Client: Which surface of the target does this nanobody cover?

Consultant: It covers several strands and a neighbouring helical stretch of an N-acetyltransferase from Trueperella. All structures and binding outcomes here are computed, not measured.

Client: The target sequence is: MPLRVEHNEAQARFEIFANDERVGLVEYVRNGDAVIFTHTEVSPSVSGQGVGTALVRSALDDVRERGLTAVPICPFVVGYLEKHIGDYRAEGGKVRGATSEDYALILW

The starting nanobody, numbered sequentially and not by an antibody scheme, is: EVQLVESGGGVVQPGRSLRLSCAASGFTISDSVIHWVRQAPGKGLEWIGNIDPYGYTIYNPSLKSLVTISRDDSTNTLYLQMNSLRAEDTAIYYCARIKPSTFDRPRRTYWGKGTLVTVSS

The predicted pose of the binder on its target:
């Protein structure tokens, strides 16, 4: 099943398509160099097929390639990074934990 | 209509405790992540903590020992227990709900009107 990830900057999210159908998103809030990941959603129709992992990996690759800092809040991104943070940092990726200031910011 | 209404604020002496309420309507409170935040006079927002649908809580580390967030699903009400209050805890306290975006609609945050707590000797 061909998967394609697009960065929708206007809506501050990455979107994943299966067979040209949008089947998932990961939403963020941007503050300076921080990309704060707030929500991940995958359609039940493709649940359990690695779609969420492919989406988050591609979003984090984009953050790394842009030299930005990933800040995981949503549980899916937190869980992904628990397994992959060592490799992500070895590839030049920057990650920090969410602070109370980040939580205040995403409410705006 | 989604609505959040805070109550329980007032004037309280330093060292005392206070419990605030956030009554929710238009949605089931246990289906959302709900936050407590506060804003002291002349300051920006300070996040206090949240509670998720499973009842797990996360707190601002600087406030963790002083506050407890709880939820009563039968009354659709969120609570903030605050202990050992200090003058610096004087603020308007808000509860807030983030409704995450979907494919068809943007992310939206719903705020209560706030309740004022004044800690004064």
């Amino acid at each position: 099943m061909p998967l394609r990830v697009e960065h929708n900057e206007a809506q501050a999210r990455f979107e994943i398509f299966a067979n040209d159908e949008r089947v998932g998103l990961v939403e963020y809030v941007r503050n300076g160099d921080a990309v704060i990941f707030t929500h991940t959603e995958v359609s039940p129709s493709v649940s359990g097929q690695g779609v969420g992992t492919a989406l988050v990996r591609s979003a984090l690759d984009d953050v790394r390639e842009r030299g930005l800092t990933a800040v995981p809040i949503c549980p899916f991104v937190v869980g992904y990074l628990e397994k992959h943070i060592g490799d992500y940092r070895a590839e030049g990726g920057k990650v920090r934990g969410a602070t109370s200031e980040d939580y205040a910011l995403i409410l705006w | 209509e989604v609505q959040l209404v805070e109550s329980g604020g007032g004037v309280v002496q330093p060292g005392r405790s206070l419990r605030l309420s956030c009554a929710a309507s238009g949605f089931t409170i246990s289906d959302s992540v709900i936050h407590w935040v506060r804003q002291a006079p002349g300051k920006g927002l300070e996040w206090i903590g949240n509670i998720d649908p499973y009842g797990y809580t996360i707190y601002n580390p600087s406030l963790k020992s002083l506050v407890t967030i709880s939820r009563d699903d039968s009354t659709n009400t969120l609570y903030l227990q605050m202990n050992s209050l200090r003058a610096e805890d004087t603020a308007i306290y808000y509860c807030a709900r983030i409704k995450p975006s979907t494919f068809d609609r943007p992310r939206r945050t719903y705020w209560g009107k706030g309740t004022l707590v004044t800690v004064s000797s």

How do they meet?

Consultant: The binder's CDR3 loop lies across the strands, reaching target Arg13, Glu27 and His39. Its framework, with parts of CDR1 and CDR3, covers the stretch from target Ser100 to Trp108. Each step alters the template, meaning the best design so far.

Client: What comes of histidine in place of binder Pro100, serine in place of Arg105 and proline in place of Thr109?

Consultant: That variant is a far poorer predicted binder. In the template's CDR3, Pro100 rests against target His39, Arg105 has no lasting partner, and Thr109 touches target Leu107 and hydrogen-bonds to its backbone. The variant cannot be placed reliably, and this step alone doesn't show which replacement is responsible.

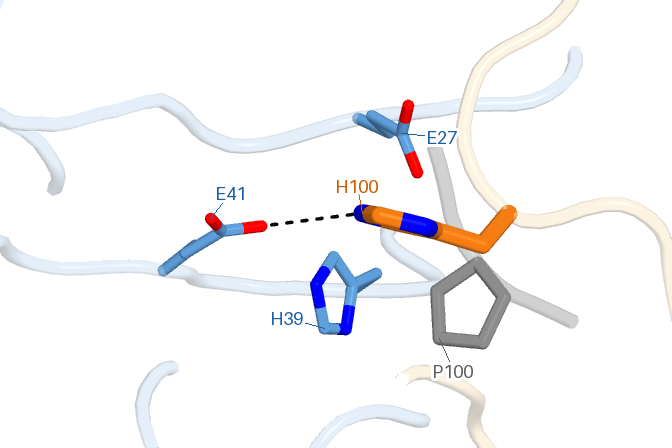
Histidine in place of binder Pro100, with the old side chain gray, the new one orange, and target Glu27, His39 and Glu41 blue. Throughout, dashed lines are the polar contacts of just the one model drawn; the discussion ignores those that don't recur across predictions.

Client: And methionine in place of binder Ile34?

Consultant: It is predicted to diminish binding greatly. This CDR1 residue has no steady target contact, so contacts don't explain the loss. The position usually points into the nanobody's core, where a longer, unbranched side chain might disturb support for the loops.

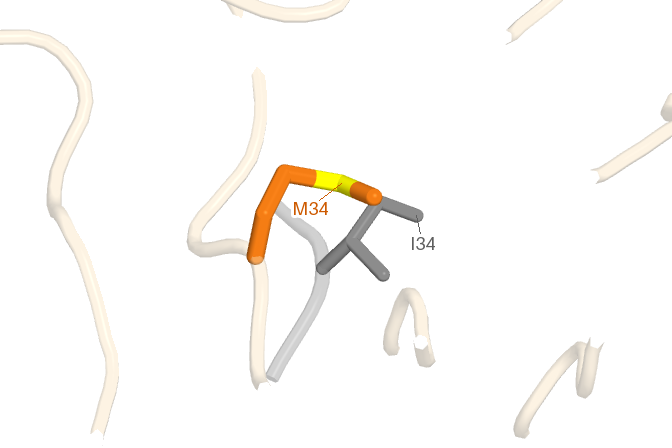
Methionine in place of binder Ile34, with no target residue near enough to draw.

Client: What about phenylalanine in place of binder Ile29, histidine in place of Pro100 and proline in place of Thr109?

Consultant: This too is a much poorer predicted binder, with no dependable placement. Ile29 in CDR1 has no steady hold on the target, so suspicion falls on the two CDR3 replacements shared with the first step.

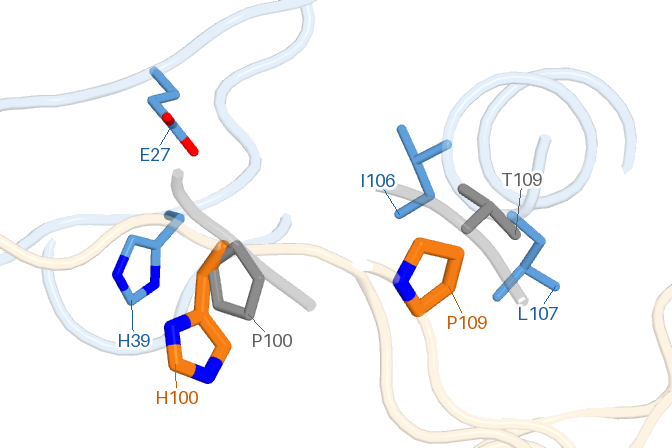
Histidine in place of binder Pro100 and proline in place of Thr109, beside target Glu27, His39, Ile106 and Leu107.

Client: Then just histidine in place of binder Pro100 and proline in place of Thr109?

Consultant: The pair is predicted to diminish binding sharply. It alters the residues meeting target His39 and Leu107, and either change could be the cause. The starting design remains the template.

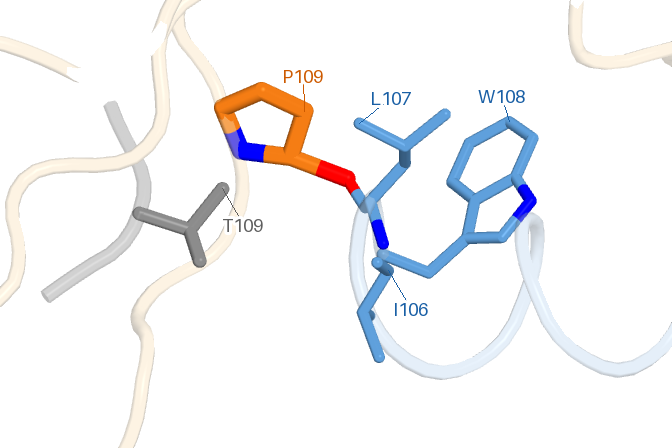
Proline in place of binder Thr109, near target Ile106, Leu107 and Trp108.

Client: How does aspartate in place of binder Tyr54 fare?

Consultant: It gives a better predicted binder and becomes the template. Neither side chain at this CDR2 position makes steady contact with the target, so the contacts don't say why a small acid is preferred to an aromatic ring.

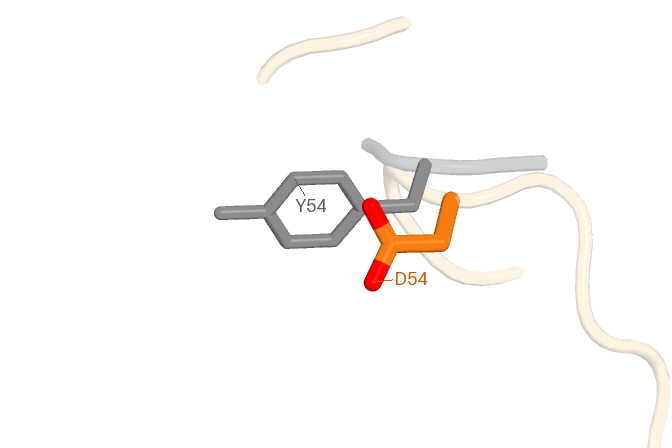
Aspartate in place of binder Tyr54, with no target residue within drawing range.

Client: And proline in place of binder Thr109, alone?

Consultant: The result is a far poorer predicted binder, with no reliable placement. Proline lacks both threonine's hydroxyl and a backbone NH, so it cannot donate a hydrogen bond to the backbone of target Leu107, and it also constrains the chain. It probably accounts for the earlier losses that included it.

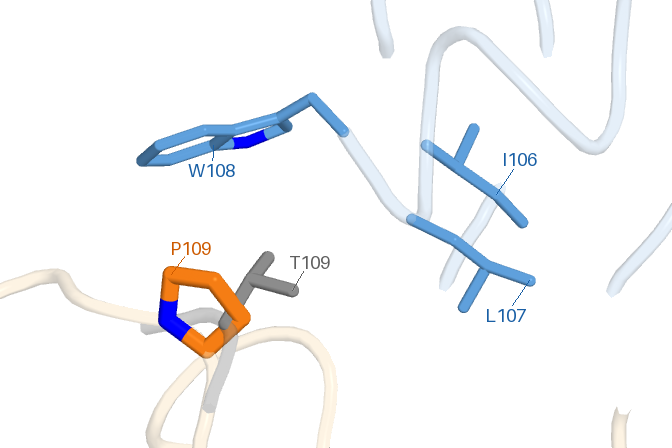
Proline in place of binder Thr109, shown with target Ile106, Leu107 and Trp108.

Client: What of histidine in place of binder Pro100 with serine in place of Arg105?

Consultant: Together they are predicted to boost binding, and both join Asp54 in the template. Where proline met only target His39, histidine also lies against target Thr38 and Glu27 and hydrogen-bonds to the latter. A ring that donates a hydrogen bond suits this acidic spot. Binder position 105 has no steady contact before or after, so histidine is the likelier contributor, though it isn't tested alone.

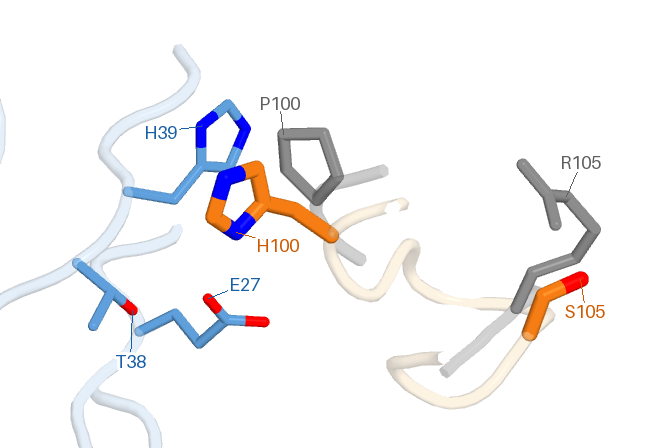
Histidine in place of binder Pro100 and serine in place of Arg105, with target Glu27, Thr38 and His39.

Client: Suppose the binder has alanine in place of Ser101, tyrosine in place of Phe103 and asparagine in place of Arg107?

Consultant: Predicted binding diminishes steeply. In the template, Ser101 hydrogen-bonds to target Glu27, while Arg107 forms a salt bridge with that glutamate and a hydrogen bond to the backbone of target Ile106. Phe103 lies over target Arg22, Gly24 and Leu25. The variant has no trustworthy placement, plausibly because a hydroxyl and a positive charge are gone from around Glu27.

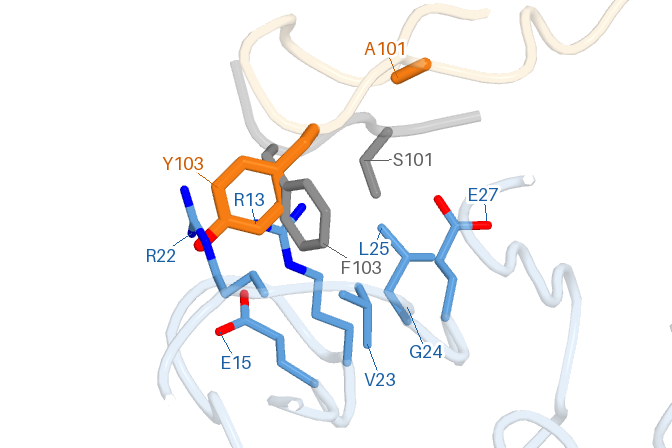
Tyrosine in place of binder Phe103 and alanine in place of Ser101, laid onto the earlier design's pose near target Arg13, Arg22, Leu25 and Glu27.

Client: And arginine in place of binder Ser101, glutamate in place of Phe103 and asparagine in place of Arg107?

Consultant: Again it is a much poorer predicted binder, and its position is uncertain. An arginine at 101 evidently doesn't rescue a loop missing both its aromatic ring and its original salt-bridge partner for target Glu27.

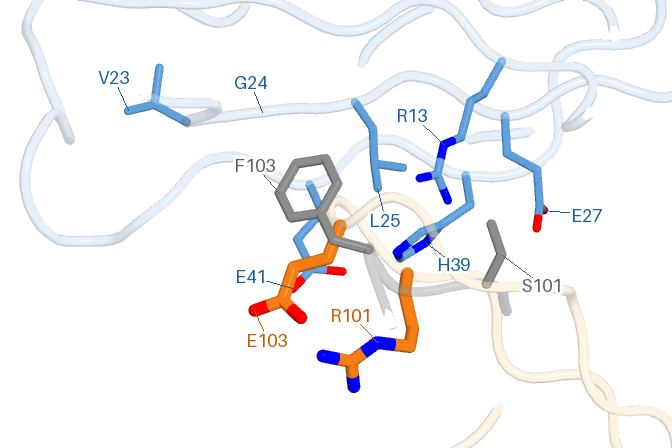
Glutamate in place of binder Phe103 and arginine in place of Ser101, laid onto the earlier design's pose near target Arg13, Leu25, Glu27 and His39.

Client: What does histidine in place of binder Ser101 do?

Consultant: By itself it is predicted to diminish binding greatly, leaving no convincing bound arrangement. Histidine can form hydrogen bonds too, so I infer that serine's small size and geometry matter beside target Glu27.

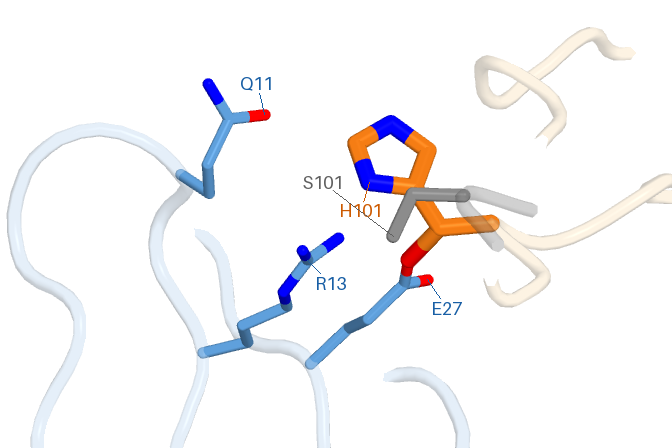
Histidine in place of binder Ser101, with target Gln11, Arg13 and Glu27.

Client: How about tyrosine in place of binder Ser101, isoleucine in place of Phe103 and phenylalanine in place of Arg107?

Consultant: These make a far poorer predicted binder that cannot be positioned with confidence. Two partners of target Glu27 become bulky, uncharged rings, which may crowd it, though the change at 103 could contribute too.

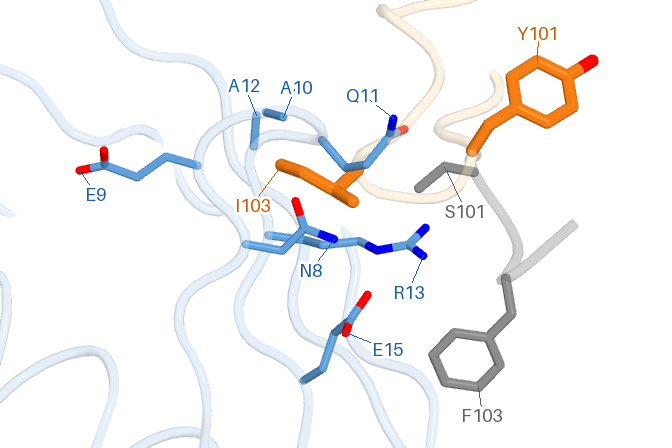
Isoleucine in place of binder Phe103 and tyrosine in place of Ser101, laid onto the earlier design's pose near target Gln11, Arg13 and Glu15.

Client: And tyrosine in place of binder His100, alanine in place of Thr102 and threonine in place of Arg107?

Consultant: The combination is predicted to diminish binding severely, so the template stands. Thr102 makes a backbone hydrogen bond with target Arg13, and the other two engage target Glu27. The new contacts are uncertain, but disrupting the group around that glutamate is a reasonable explanation.

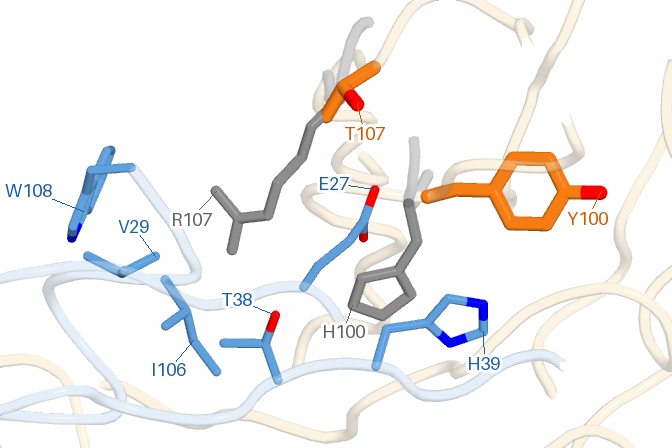
Tyrosine in place of binder His100 and threonine in place of Arg107, with target Glu27, Thr38, His39 and Ile106.

Client: What follows from phenylalanine in place of binder Ile29, glycine in place of Tyr56 and glutamine in place of Lys99?

Consultant: A better predicted binder, and all three enter the template. They sit in CDR1, CDR2 and CDR3 respectively, and none makes steady target contact before or after. An effect on loop shape is possible, but no single replacement can be credited.

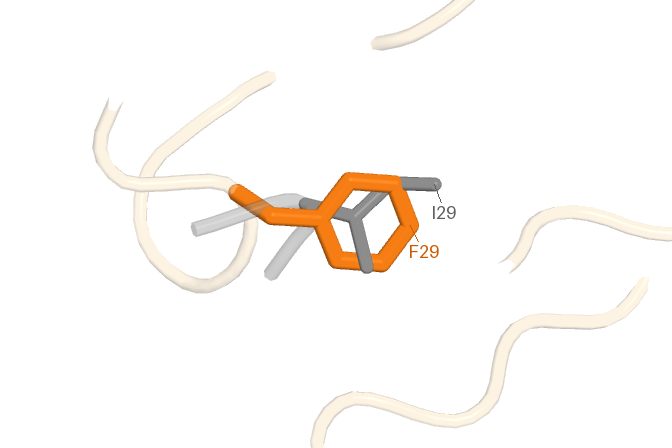
Phenylalanine in place of binder Ile29, with no target residue close enough to show.

Client: And arginine in place of binder Asp54, leucine in place of Phe103 and glycine in place of Ser105?

Consultant: This one is a poorer predicted binder. Leucine keeps contact with target Arg22 but loses Gly24 and Leu25, suggesting that a broad, flat ring covers that strand better. Binder position 54 still lacks a steady partner and 105 still grazes target Arg13, though either replacement may add to the loss.

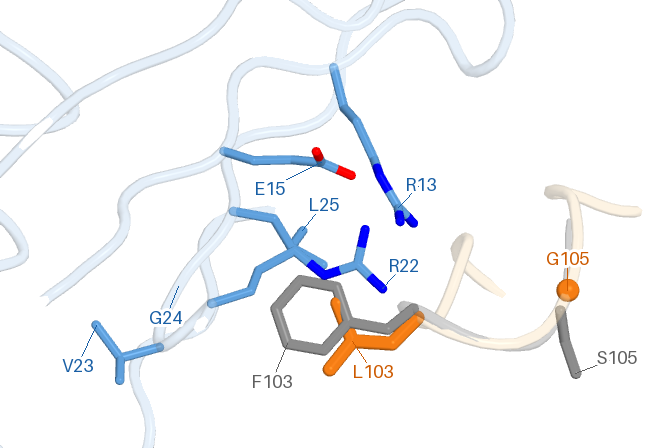
Leucine in place of binder Phe103 and glycine in place of Ser105, with target Arg13, Arg22, Gly24 and Leu25.

Client: What about only glutamate in place of binder Phe103?

Consultant: It is predicted to diminish binding greatly. Glutamate gains a salt bridge with target Arg22 but gives up Gly24 and Leu25. Nearby, binder Thr102 loses its backbone hydrogen bond with target Arg13, while binder Ser101 gains a hydrogen bond to that arginine. The new charge pair seems a poor exchange for the ring's packing.

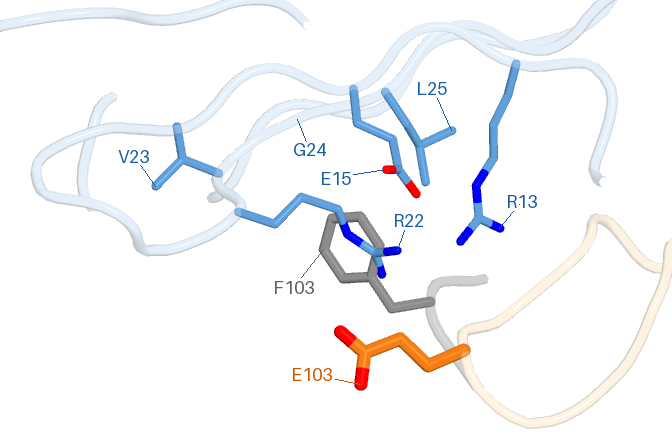
Glutamate in place of binder Phe103, with target Arg13, Arg22, Gly24 and Leu25.

Client: And threonine in place of binder Ser105?

Consultant: Predicted binding is essentially unchanged, and the template keeps serine. Both residues only brush target Arg13, so the extra methyl group probably has little to act on.

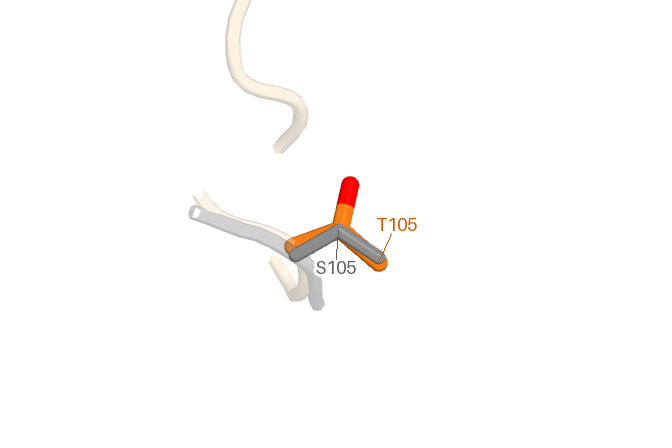
Threonine in place of binder Ser105, with no target residue near enough to draw.

Client: Which design is best overall?

Consultant: The one carrying Phe29, Asp54, Gly56, Gln99, His100 and Ser105. It is a far better predicted binder than the start, with a confidently modelled interface: EVQLVESGGGVVQPGRSLRLSCAASGFTFSDSVIHWVRQAPGKGLEWIGNIDPDGGTIYNPSLKSLVTISRDDSTNTLYLQMNSLRAEDTAIYYCARIQHSTFDSPRRTYWGKGTLVTVSS

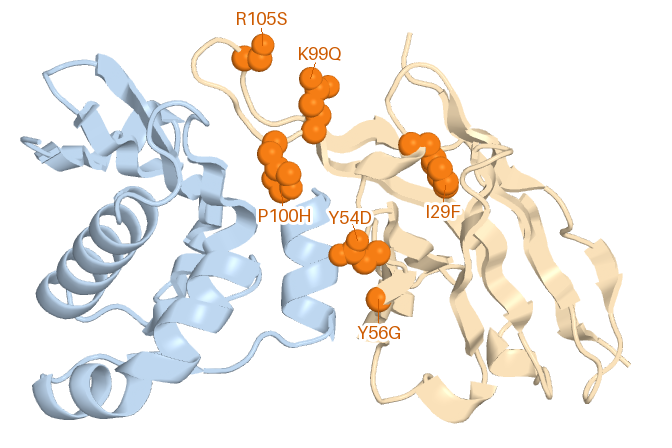
The whole final complex, with the target pale blue, the binder pale orange and side chains that differ from the start as orange spheres.

Client: So what does this target want from a binder?

Consultant: The predictions favor surrounding target Glu27 with binder His100, a small Ser101 and a positive Arg107. They also favor Phe103 lying over target Arg22, Gly24 and Leu25, with binder Thr102 keeping its backbone bond to target Arg13.

On the helical side, they favor a hydrogen-bonding Thr109 against target Leu107. Binder His35, Ile98 and Trp111 also enclose that leucine, while binder Leu45, Trp47 and Asn60 cover the nearby surface, though no step tests those six.

They disfavor proline at binder position 109, bulk at 101, glutamate at 103, methionine at 34 and the combinations that remove Arg107. Loop positions without steady contacts deserve attention too, since they can move predicted binding either way.